Scientist: What surface does this nanobody cover on its target, a DUF1330 domain-containing protein from the Terrabacteria group?

Target: MRPIQPGAGNRADLADLGDRAPVGFGKRPDSFHSDAVFLKAPLTAAKAMQVVRLRDGVDRAWPGTGVVYFERLSAERTRSKMSAIVGTPEYQRMTIRSWSTTTKLLALLDEG

Starting nanobody: EVQLVESGGGLVQAGGSLRLSCVASGIIFESYYLAWYRQPPGNERDWVATISRGEEFYADSVKGRFTVSRDNAKNTLYLQMNSLEPEDTATYYCWDIPSNIWGQGTLVTVSS

This is the structural model for those sequences.
């Protein structure tokens, strides 16, 4: 069980997130908008996967440890069901950050 | 030309078992991240299980009864379903998440 969510700027947490990201996640930024949805205990990835909604042909999601990786087709963003999570109780335990921001932070920390 | 073909569905009595297979044919990009979804009659698709390189994730309703696995040499994803319940009745789909390709589905009917 991980005590603290990734994404707080800690290099070890960010590196772990990157190492466990699905192959192909964030690889097509010209076509997809990719986000990490960080989860606060007691919200688990399994529960989060059950509450996220996916528009067929537009959205896709992967569970990870303490996180859900979410991608939506940029050209169809208005059809994405990602915003449906805002109305759920589980949203209060989610922090959404773009993958591009996450990877930029990791790159800056490695330089230091 | 890339296709996912599910098989192994059928009629089974409650308490029984089935093993579903999902075989990739054609060119498979990023086949390491595969998932099972199911669509009960008259309902939306629900997430069932996801397998990644090092982790398996299960919806709460199937945890302990279903096991996802894969044979990378055969590009085949499996779902072993034990202790089946009538509520497991659905069309089961496999999904290659990175390519956003779905199979055509295999029907599982669990009778009481």
């Amino acid at each position: 069980m991980r005590p603290i969510q990734p994404g707080a700027g800690n290099r070890a947490d960010l590196a772990d997130l990157g190492d466990r990201a699905p192959v192909g996640f964030g690889k097509r930024p010209d076509s997809f908008h990719s986000d990490a949805v960080f989860l606060k205990a007691p919200l688990t990835a399994a529960k989060a996967m059950q509450v996220v909604r996916l528009r067929d042909g537009v959205d896709r999601a992967w569970p990870g440890t303490g996180v859900v990786y979410f991608e939506r087709l940029s050209a169809e963003r208005t059809r994405s069901k990602m915003s449906a999570i805002v109305g759920t109780p589980e949203y209060q335990r989610m922090t959404i950050r773009s993958w591009s921001t996450t990877t930029k932070l990791l790159a800056l920390l490695d330089e230091g | 030309e890339v296709q996912l073909v599910e098989s192994g569905g059928g009629l089974v009595q409650a308490g029984g078992s089935l093993r579903l297979s999902c075989v990739a044919s054609g060119i498979i990009f990023e086949s390491y991240y595969l998932a099972w979804y199911r669509q009960p009659p008259g309902n939306e698709r629900d997430w069932v299980a996801t397998i990644s390189r090092g982790e398996e994730f299960y919806a709460d309703s199937v945890k302990g009864r279903f096991t996802v696995s894969r044979d990378n040499a055969k590009n085949t994803l499996y779902l072993q379903m034990n202790s089946l319940e009538p509520e497991d009745t659905a069309t089961y789909y496999c999904w290659d998440i990175p390519s956003n390709i779905w199979g055509q589905g295999t029907l599982v009917t669990v009778s009481s």

Colleague: It covers a short strand, the neighbouring loops and one side of a helix. CDR3 lies along the strand at target Arg60 and Trp62, CDR2 covers Pro63 and Gly64, and CDR1 reaches Pro22 and Val23. The framework meets the helix and forms salt bridges with target Arg53 and Asp56. Numbering is sequential along each chain, with no antibody scheme. Every structure and verdict here is a model's prediction, not a laboratory measurement.

Scientist: Each step is compared with the baseline, the best design so far. What does Y58V in CDR2 do?

Colleague: It is predicted to strengthen binding greatly, and becomes the baseline. Both tyrosine and valine only graze target Ala46. Elsewhere, binder Arg53 gains packing against target Arg20, and binder Ser61 a hydrogen bond to target Gln50. Removing the bulky ring may let the loop settle differently.

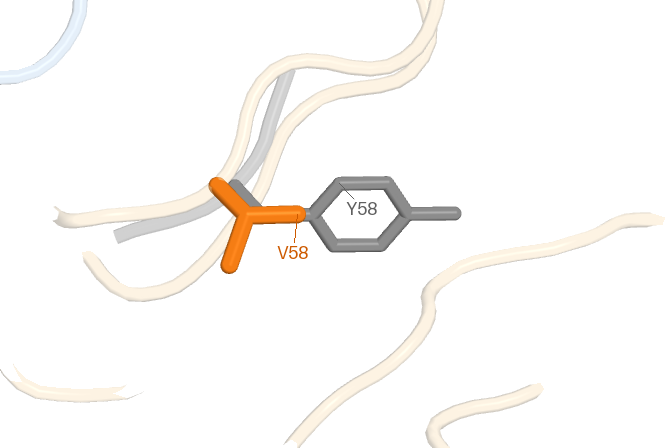
Y58V, with no target residue near enough to draw; close-ups show old side chains gray, new ones orange and target residues blue. Here and below, any dashes link polar atoms that lie close in one sampled model; the text follows the consensus of the predictions, so the two can differ.

Scientist: What about Y33E, F57P and N100G, one in each CDR?

Colleague: That variant is far less likely to bind, by the model, and has no reliable pose. In the baseline, Tyr33 lies against target Pro22, Val23 and Trp62, and Phe57 against Ala45, Pro63 and Gly64; binder Asn100 hardly makes contact. Stripping two rings from largely nonpolar patches is a plausible cause, though the changes cannot be separated.

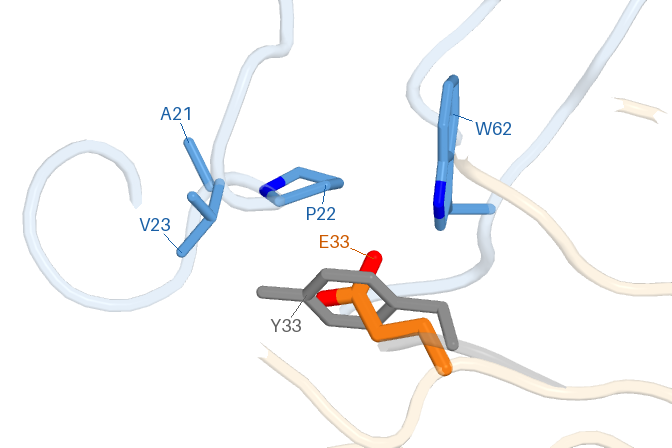
Y33E laid onto the earlier pose, with target Pro22, Val23 and Trp62.

Scientist: And F57H alone?

Colleague: It is expected to be a much weaker binder. The model cannot place it with confidence. Histidine is smaller and more polar than phenylalanine, so it may be a poorer cover for target Ala45, Pro63 and Gly64.

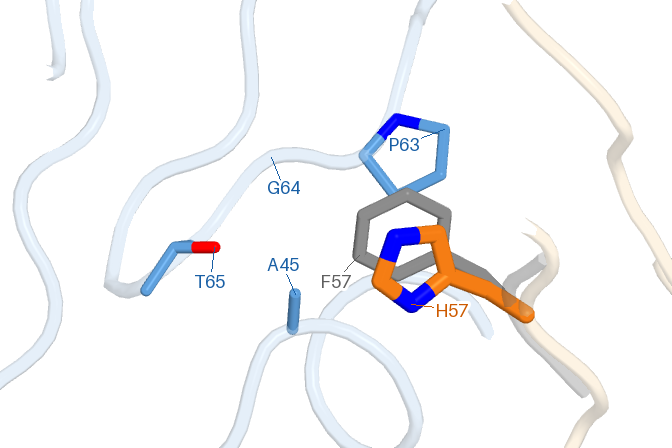
F57H laid onto the earlier pose, with target Ala45, Pro63 and Gly64.

Scientist: How do T50E, S52V and E55V fare together in CDR2?

Colleague: They are far inferior by the score, with no dependable pose. Baseline Thr50 rests on target Pro63, Ser52 brushes it, and Glu55 forms a salt bridge with target Arg20. Putting a charge beside proline while removing a paired charge could hurt twice.

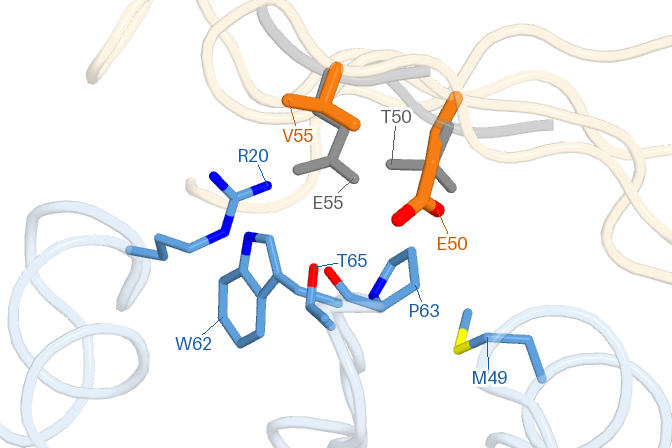
T50E and E55V laid onto the earlier pose, with target Arg20, Pro63 and Thr65.

Scientist: What happens with F57Y?

Colleague: Binding is predicted to weaken sharply, and no trustworthy pose emerges. Only a hydroxyl is added to the ring over target Ala45, Pro63 and Gly64. The position seems sensitive in this design, but there are no new contacts to show why.

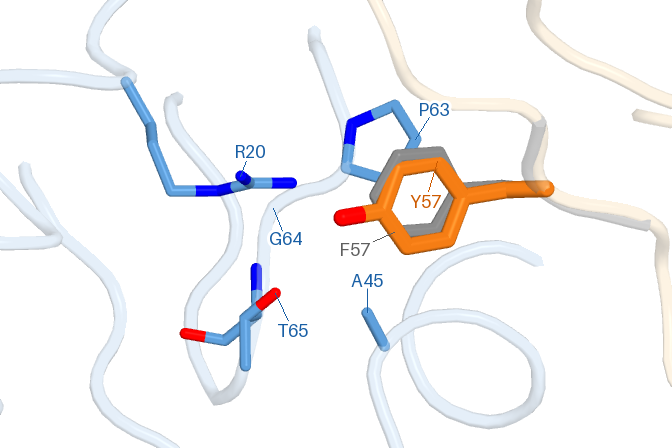
F57Y laid onto the earlier pose, with target Ala45, Pro63 and Gly64.

Scientist: Take G54R in CDR2, with W95Y and P98Y in CDR3.

Colleague: This is expected to be a stronger binder, and all three carry forward. Tyr98 keeps proline's backbone hydrogen bond to target Arg60 and adds packing on Gly24, whose lack of a side chain leaves room for a ring. Tyr95 gives up tryptophan's packing on target Leu54 and Arg60, while binder position 54 has no steady contact either way.

Binder Arg45 gains a backbone hydrogen bond to target Arg53, and Asn100 packs on target Arg60. However, Tyr33 loses target Val23, and binder Arg53 loses target Arg20. Tyr98 is a plausible contributor, but this step does not isolate it.

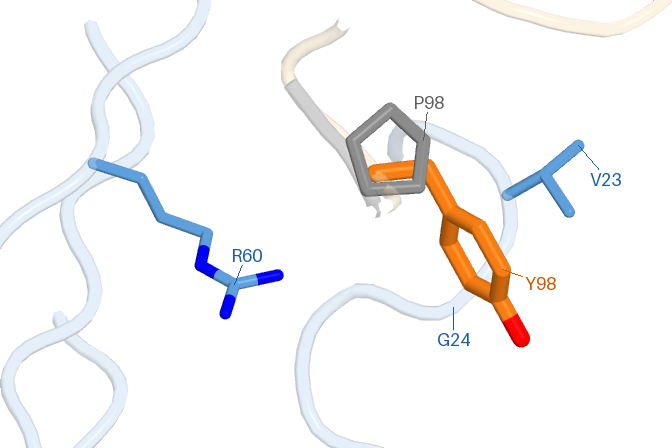
P98Y with target Val23, Gly24 and Arg60.

Scientist: What of Y32W, T50V and Y95E, spread across the CDRs?

Colleague: By the model, binding becomes far less likely, and the pose is uncertain. Baseline Tyr32 only skims target Val23, Thr50 packs on Pro63, and Tyr95 lightly meets Asp59 and Arg60. A glutamate near target Asp59 might be repelled, though any of the three could be responsible.

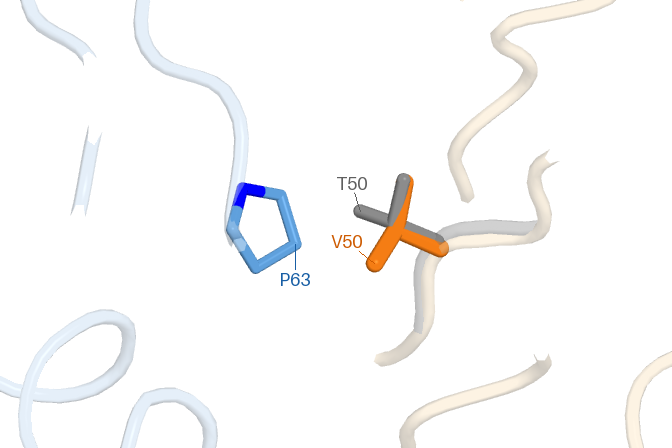
T50V laid onto the earlier pose, with target Pro63.

Scientist: And F57T with the CDR3 changes Y95N and I97W?

Colleague: The combination is far inferior by the score and cannot be positioned reliably. It removes the Phe57 ring and the lightly touching Tyr95 ring. It also replaces Ile97, which packs on target Arg60 and Trp62 and makes a backbone hydrogen bond to Arg60. Tryptophan may crowd that strand.

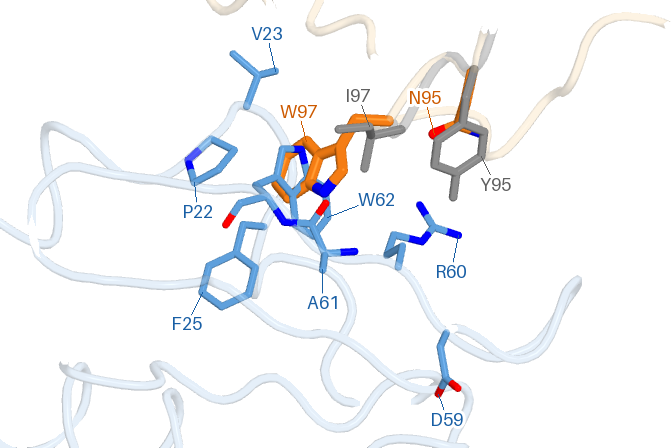
I97W and Y95N laid onto the earlier pose, with target Asp59, Arg60 and Trp62.

Scientist: What comes of Y33M, E56T and N100G, again one per CDR?

Colleague: They are predicted to strengthen binding, giving a new baseline. Met33 keeps tyrosine's packing on target Pro22 and Trp62 and adds Pro63; a flexible nonpolar chain plausibly fits well among those rings. Binder position 56 has no stable contact before or after, and Gly100 largely lets go of target Arg60. Binder Trp102 gains packing on target Asp56, while backbone hydrogen bonds from Asp60 to target Gln50 and Ile97 to target Arg60 disappear. The credit belongs to the set.

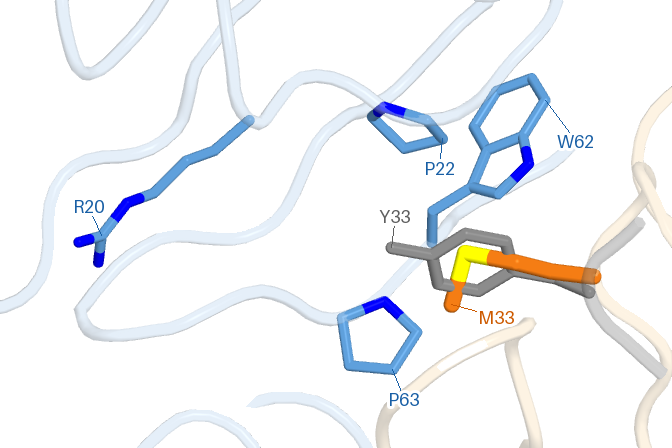
Y33M with target Pro22, Trp62 and Pro63.

Scientist: How about S31R in CDR1?

Colleague: A much weaker binder is expected. Arginine, like serine, scarcely reaches target Val23. Yet Met33 loses target Pro63, and target Asp56 loses both its salt bridge with binder Arg45 and its packing with Trp102. The harm seems indirect, and the local contact does not explain it.

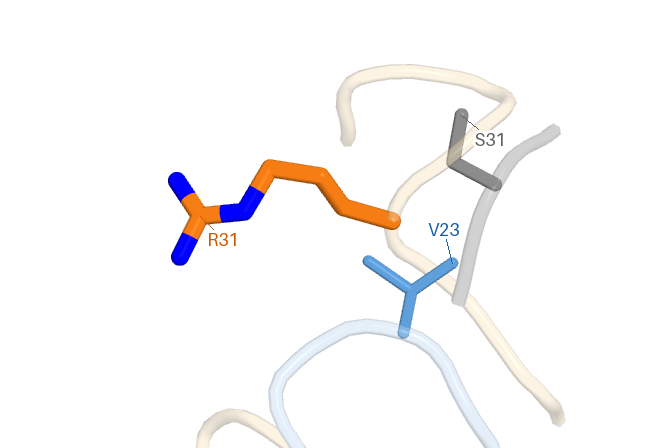
S31R with target Val23.

Scientist: And S31R together with I97G and S99N in CDR3?

Colleague: That is about level by the score, so the baseline stays. Arg31 now packs on target Val23, Asn99 goes from serine's faint touch to a backbone hydrogen bond with target Arg60, and Glu55 pairs with target Arg20. Against that, Gly97 gives up most of isoleucine's contact with target Arg60 and Trp62, Met33 loses Pro63, and Phe57 loses Ala45. Gains and losses may cancel, and the effect of Arg31 apparently depends on its company.

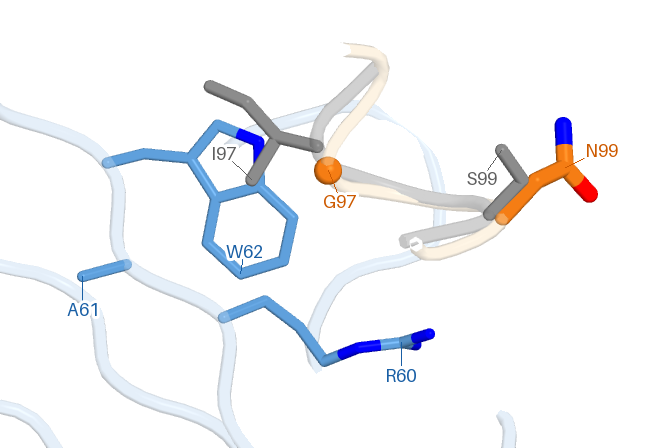
I97G and S99N with target Arg60, Ala61 and Trp62.

Scientist: What does Y98G do in CDR3?

Colleague: It makes binding far less likely, by the model. Baseline Tyr98 packs on target Gly24 and Arg28, with backbone hydrogen bonds to Arg28 and Arg60. Glycine keeps only the bond to Arg60. Ile97 also loses its packing on target Arg60, and Trp102 on Asp56, although Glu55 gains the Arg20 salt bridge. This single change suggests the ring both grips the target and steadies CDR3.

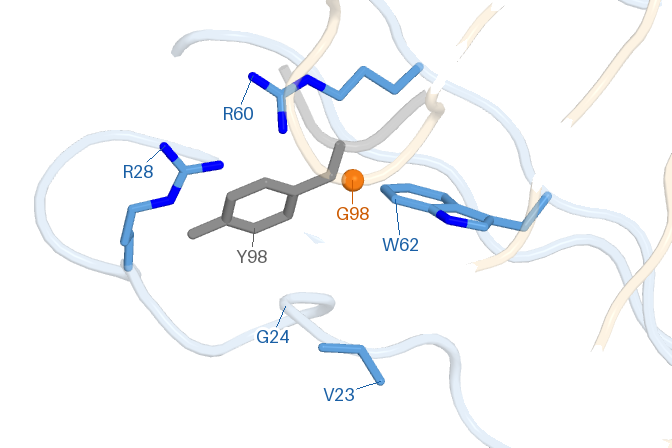
Y98G with target Gly24, Arg28 and Arg60.

Scientist: Suppose Y98G comes with Y32H in CDR1 and A59G in CDR2?

Colleague: The result is far inferior by the score. Gly98 again retains just the bond to target Arg60, and Trp102 stops packing on target Asp56. His32 loses tyrosine's packing on target Val23, and Gly59 lacks the methyl that rested on target Gln50. Each change trims contact surface, with nothing to compensate.

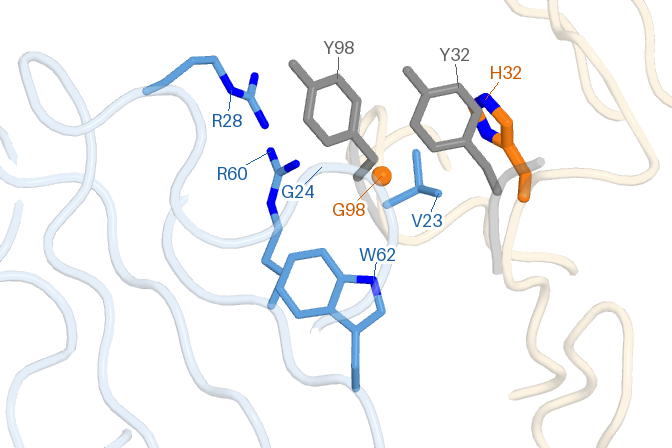
Y98G and Y32H with target Val23, Gly24, Arg28 and Arg60.

Scientist: What about T50S in CDR2, plus I97T and G100Y in CDR3?

Colleague: They are predicted to weaken binding greatly. Ser50 still meets target Pro63, and Thr97 still meets Arg60 and Trp62. Tyr100 goes well beyond glycine, packing along target Gly57 to Arg60 and hydrogen bonding to the Val58 backbone. But Met33 loses target Pro22, Phe57 loses Ala45, and the salt bridge from binder Arg45 to target Asp56 breaks. The new ring may gain its contacts by displacing the rest.

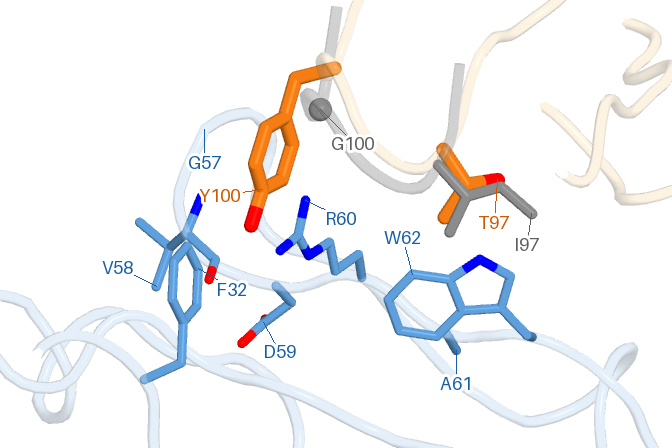
G100Y and I97T with target Gly57, Val58, Asp59, Arg60 and Trp62.

Scientist: How does F57Y fare alongside I97P and S99N?

Colleague: Predicted binding is essentially unchanged, and the baseline holds. Tyr57 keeps target Pro63 and Gly64 but loses Ala45. Pro97 keeps target Trp62 but loses Arg60, which Asn99, like serine, only brushes. Binder Glu55 trades its hydrogen bond to target Thr65 for a salt bridge with Arg20. So tyrosine can be accommodated at 57 in this setting, for reasons the contacts leave open.

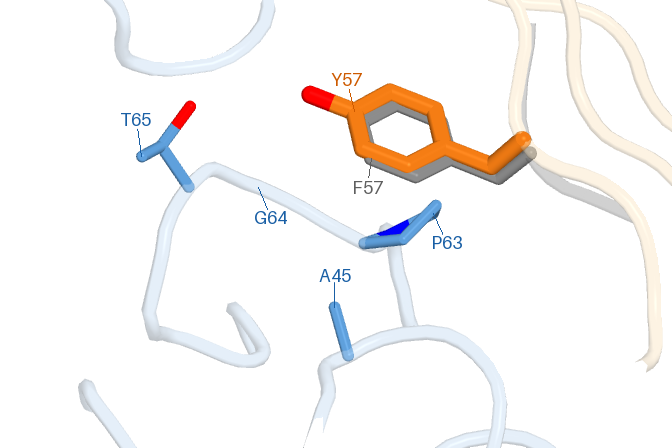
F57Y with target Ala45, Pro63 and Gly64.

Scientist: And M33H, F57L and G100R, across the CDRs?

Colleague: That design is expected to be a far weaker binder, with no credible pose. Binder Met33 and Phe57 both pack on target Pro63, so two of its covers change at once. Arg100 could also bring like charge near target Arg60. Their separate effects are unknown.

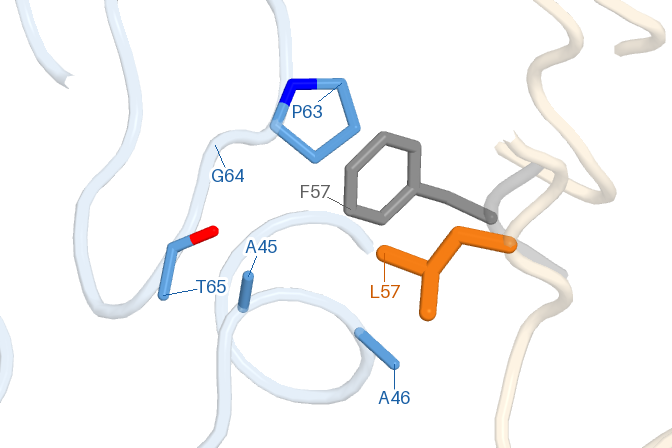
F57L laid onto the earlier pose, with target Ala45, Pro63 and Gly64.

Scientist: What does M33F do by itself?

Colleague: It is less likely to bind, by the model. Phenylalanine keeps target Pro22 and Trp62 but misses Pro63, as tyrosine does. Binder Arg54 comes close to the like-charged target Arg20, and target Asp56 loses the Arg45 salt bridge and Trp102 packing. A rigid ring may seat the binder less well than methionine.

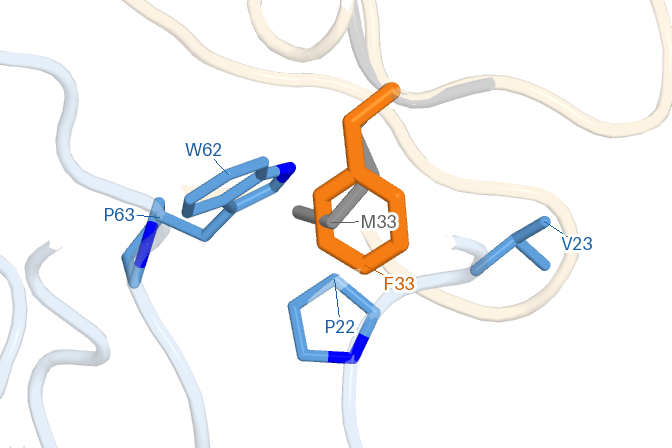
M33F with target Pro22, Trp62 and Pro63.

Scientist: And E55Y in CDR2?

Colleague: It is far inferior by the score, and its placement is unresolved. Baseline Glu55 hydrogen bonds to target Thr65, and in several variants it pairs with target Arg20. A bulky neutral ring probably cannot replace that carboxylate.

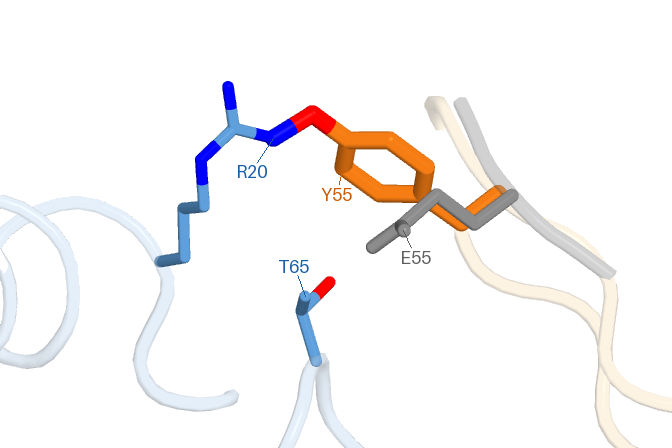
E55Y laid onto the earlier pose, with target Arg20 and Thr65.

Scientist: What about Y32P in CDR1 with S99F and G100L in CDR3?

Colleague: A large weakening of binding is predicted, with no convincing pose. Proline removes the Tyr32 ring from target Val23 and could distort CDR1. Binder Ser99 and Gly100 only skirt target Arg60, and bulky nonpolar replacements may suit that charged spot poorly.

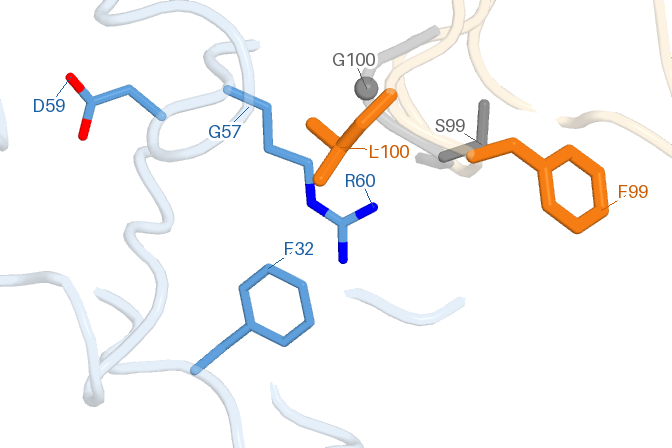
G100L and S99F laid onto the earlier pose, with target Gly57, Asp59 and Arg60.

Scientist: Which design comes out best overall?

Colleague: The one carrying Y33M, G54R, E56T, Y58V, W95Y, P98Y and N100G. It is expected to be a much stronger binder than the start, and its modelled interface is confident.

Final nanobody: EVQLVESGGGLVQAGGSLRLSCVASGIIFESYMLAWYRQPPGNERDWVATISRRETFVADSVKGRFTVSRDNAKNTLYLQMNSLEPEDTATYYCYDIYSGIWGQGTLVTVSS

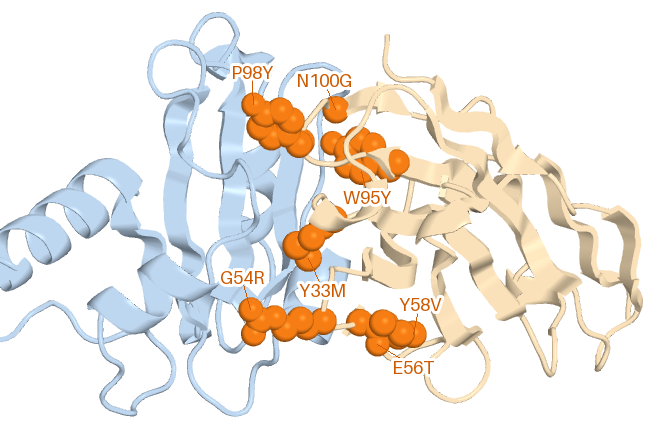
The final complex, target pale blue and binder pale orange, with side chains that differ from the start as orange spheres.

Scientist: So what does this target want from a binder?

Colleague: The predictions favor nonpolar cover over target Pro22, Trp62, Pro63 and Gly64, supplied by flexible Met33 and aromatic Phe57, with small Thr50 alongside. They favor tyrosine at binder 98 against target Gly24 and Arg28, glutamate at 55 near target Thr65 and Arg20, and valine over tyrosine at 58. Binder Tyr32 covers target Val23, while position 97 tolerates some smaller residues in combination.

The framework matters too. Binder Tyr37 and Trp47 pack on target Leu54 and the helix, Glu44 and Asp46 pair with target Arg53, and Arg45 and Trp102 hold target Asp56.

The predictions argue against removing the ring at 98 or the acid at 55, swapping Phe57 alone for a more polar ring and, less certainly, adding bulk at 100. They also disfavor loosening the hold on target Asp56, which accompanies several setbacks, even where new contacts form elsewhere.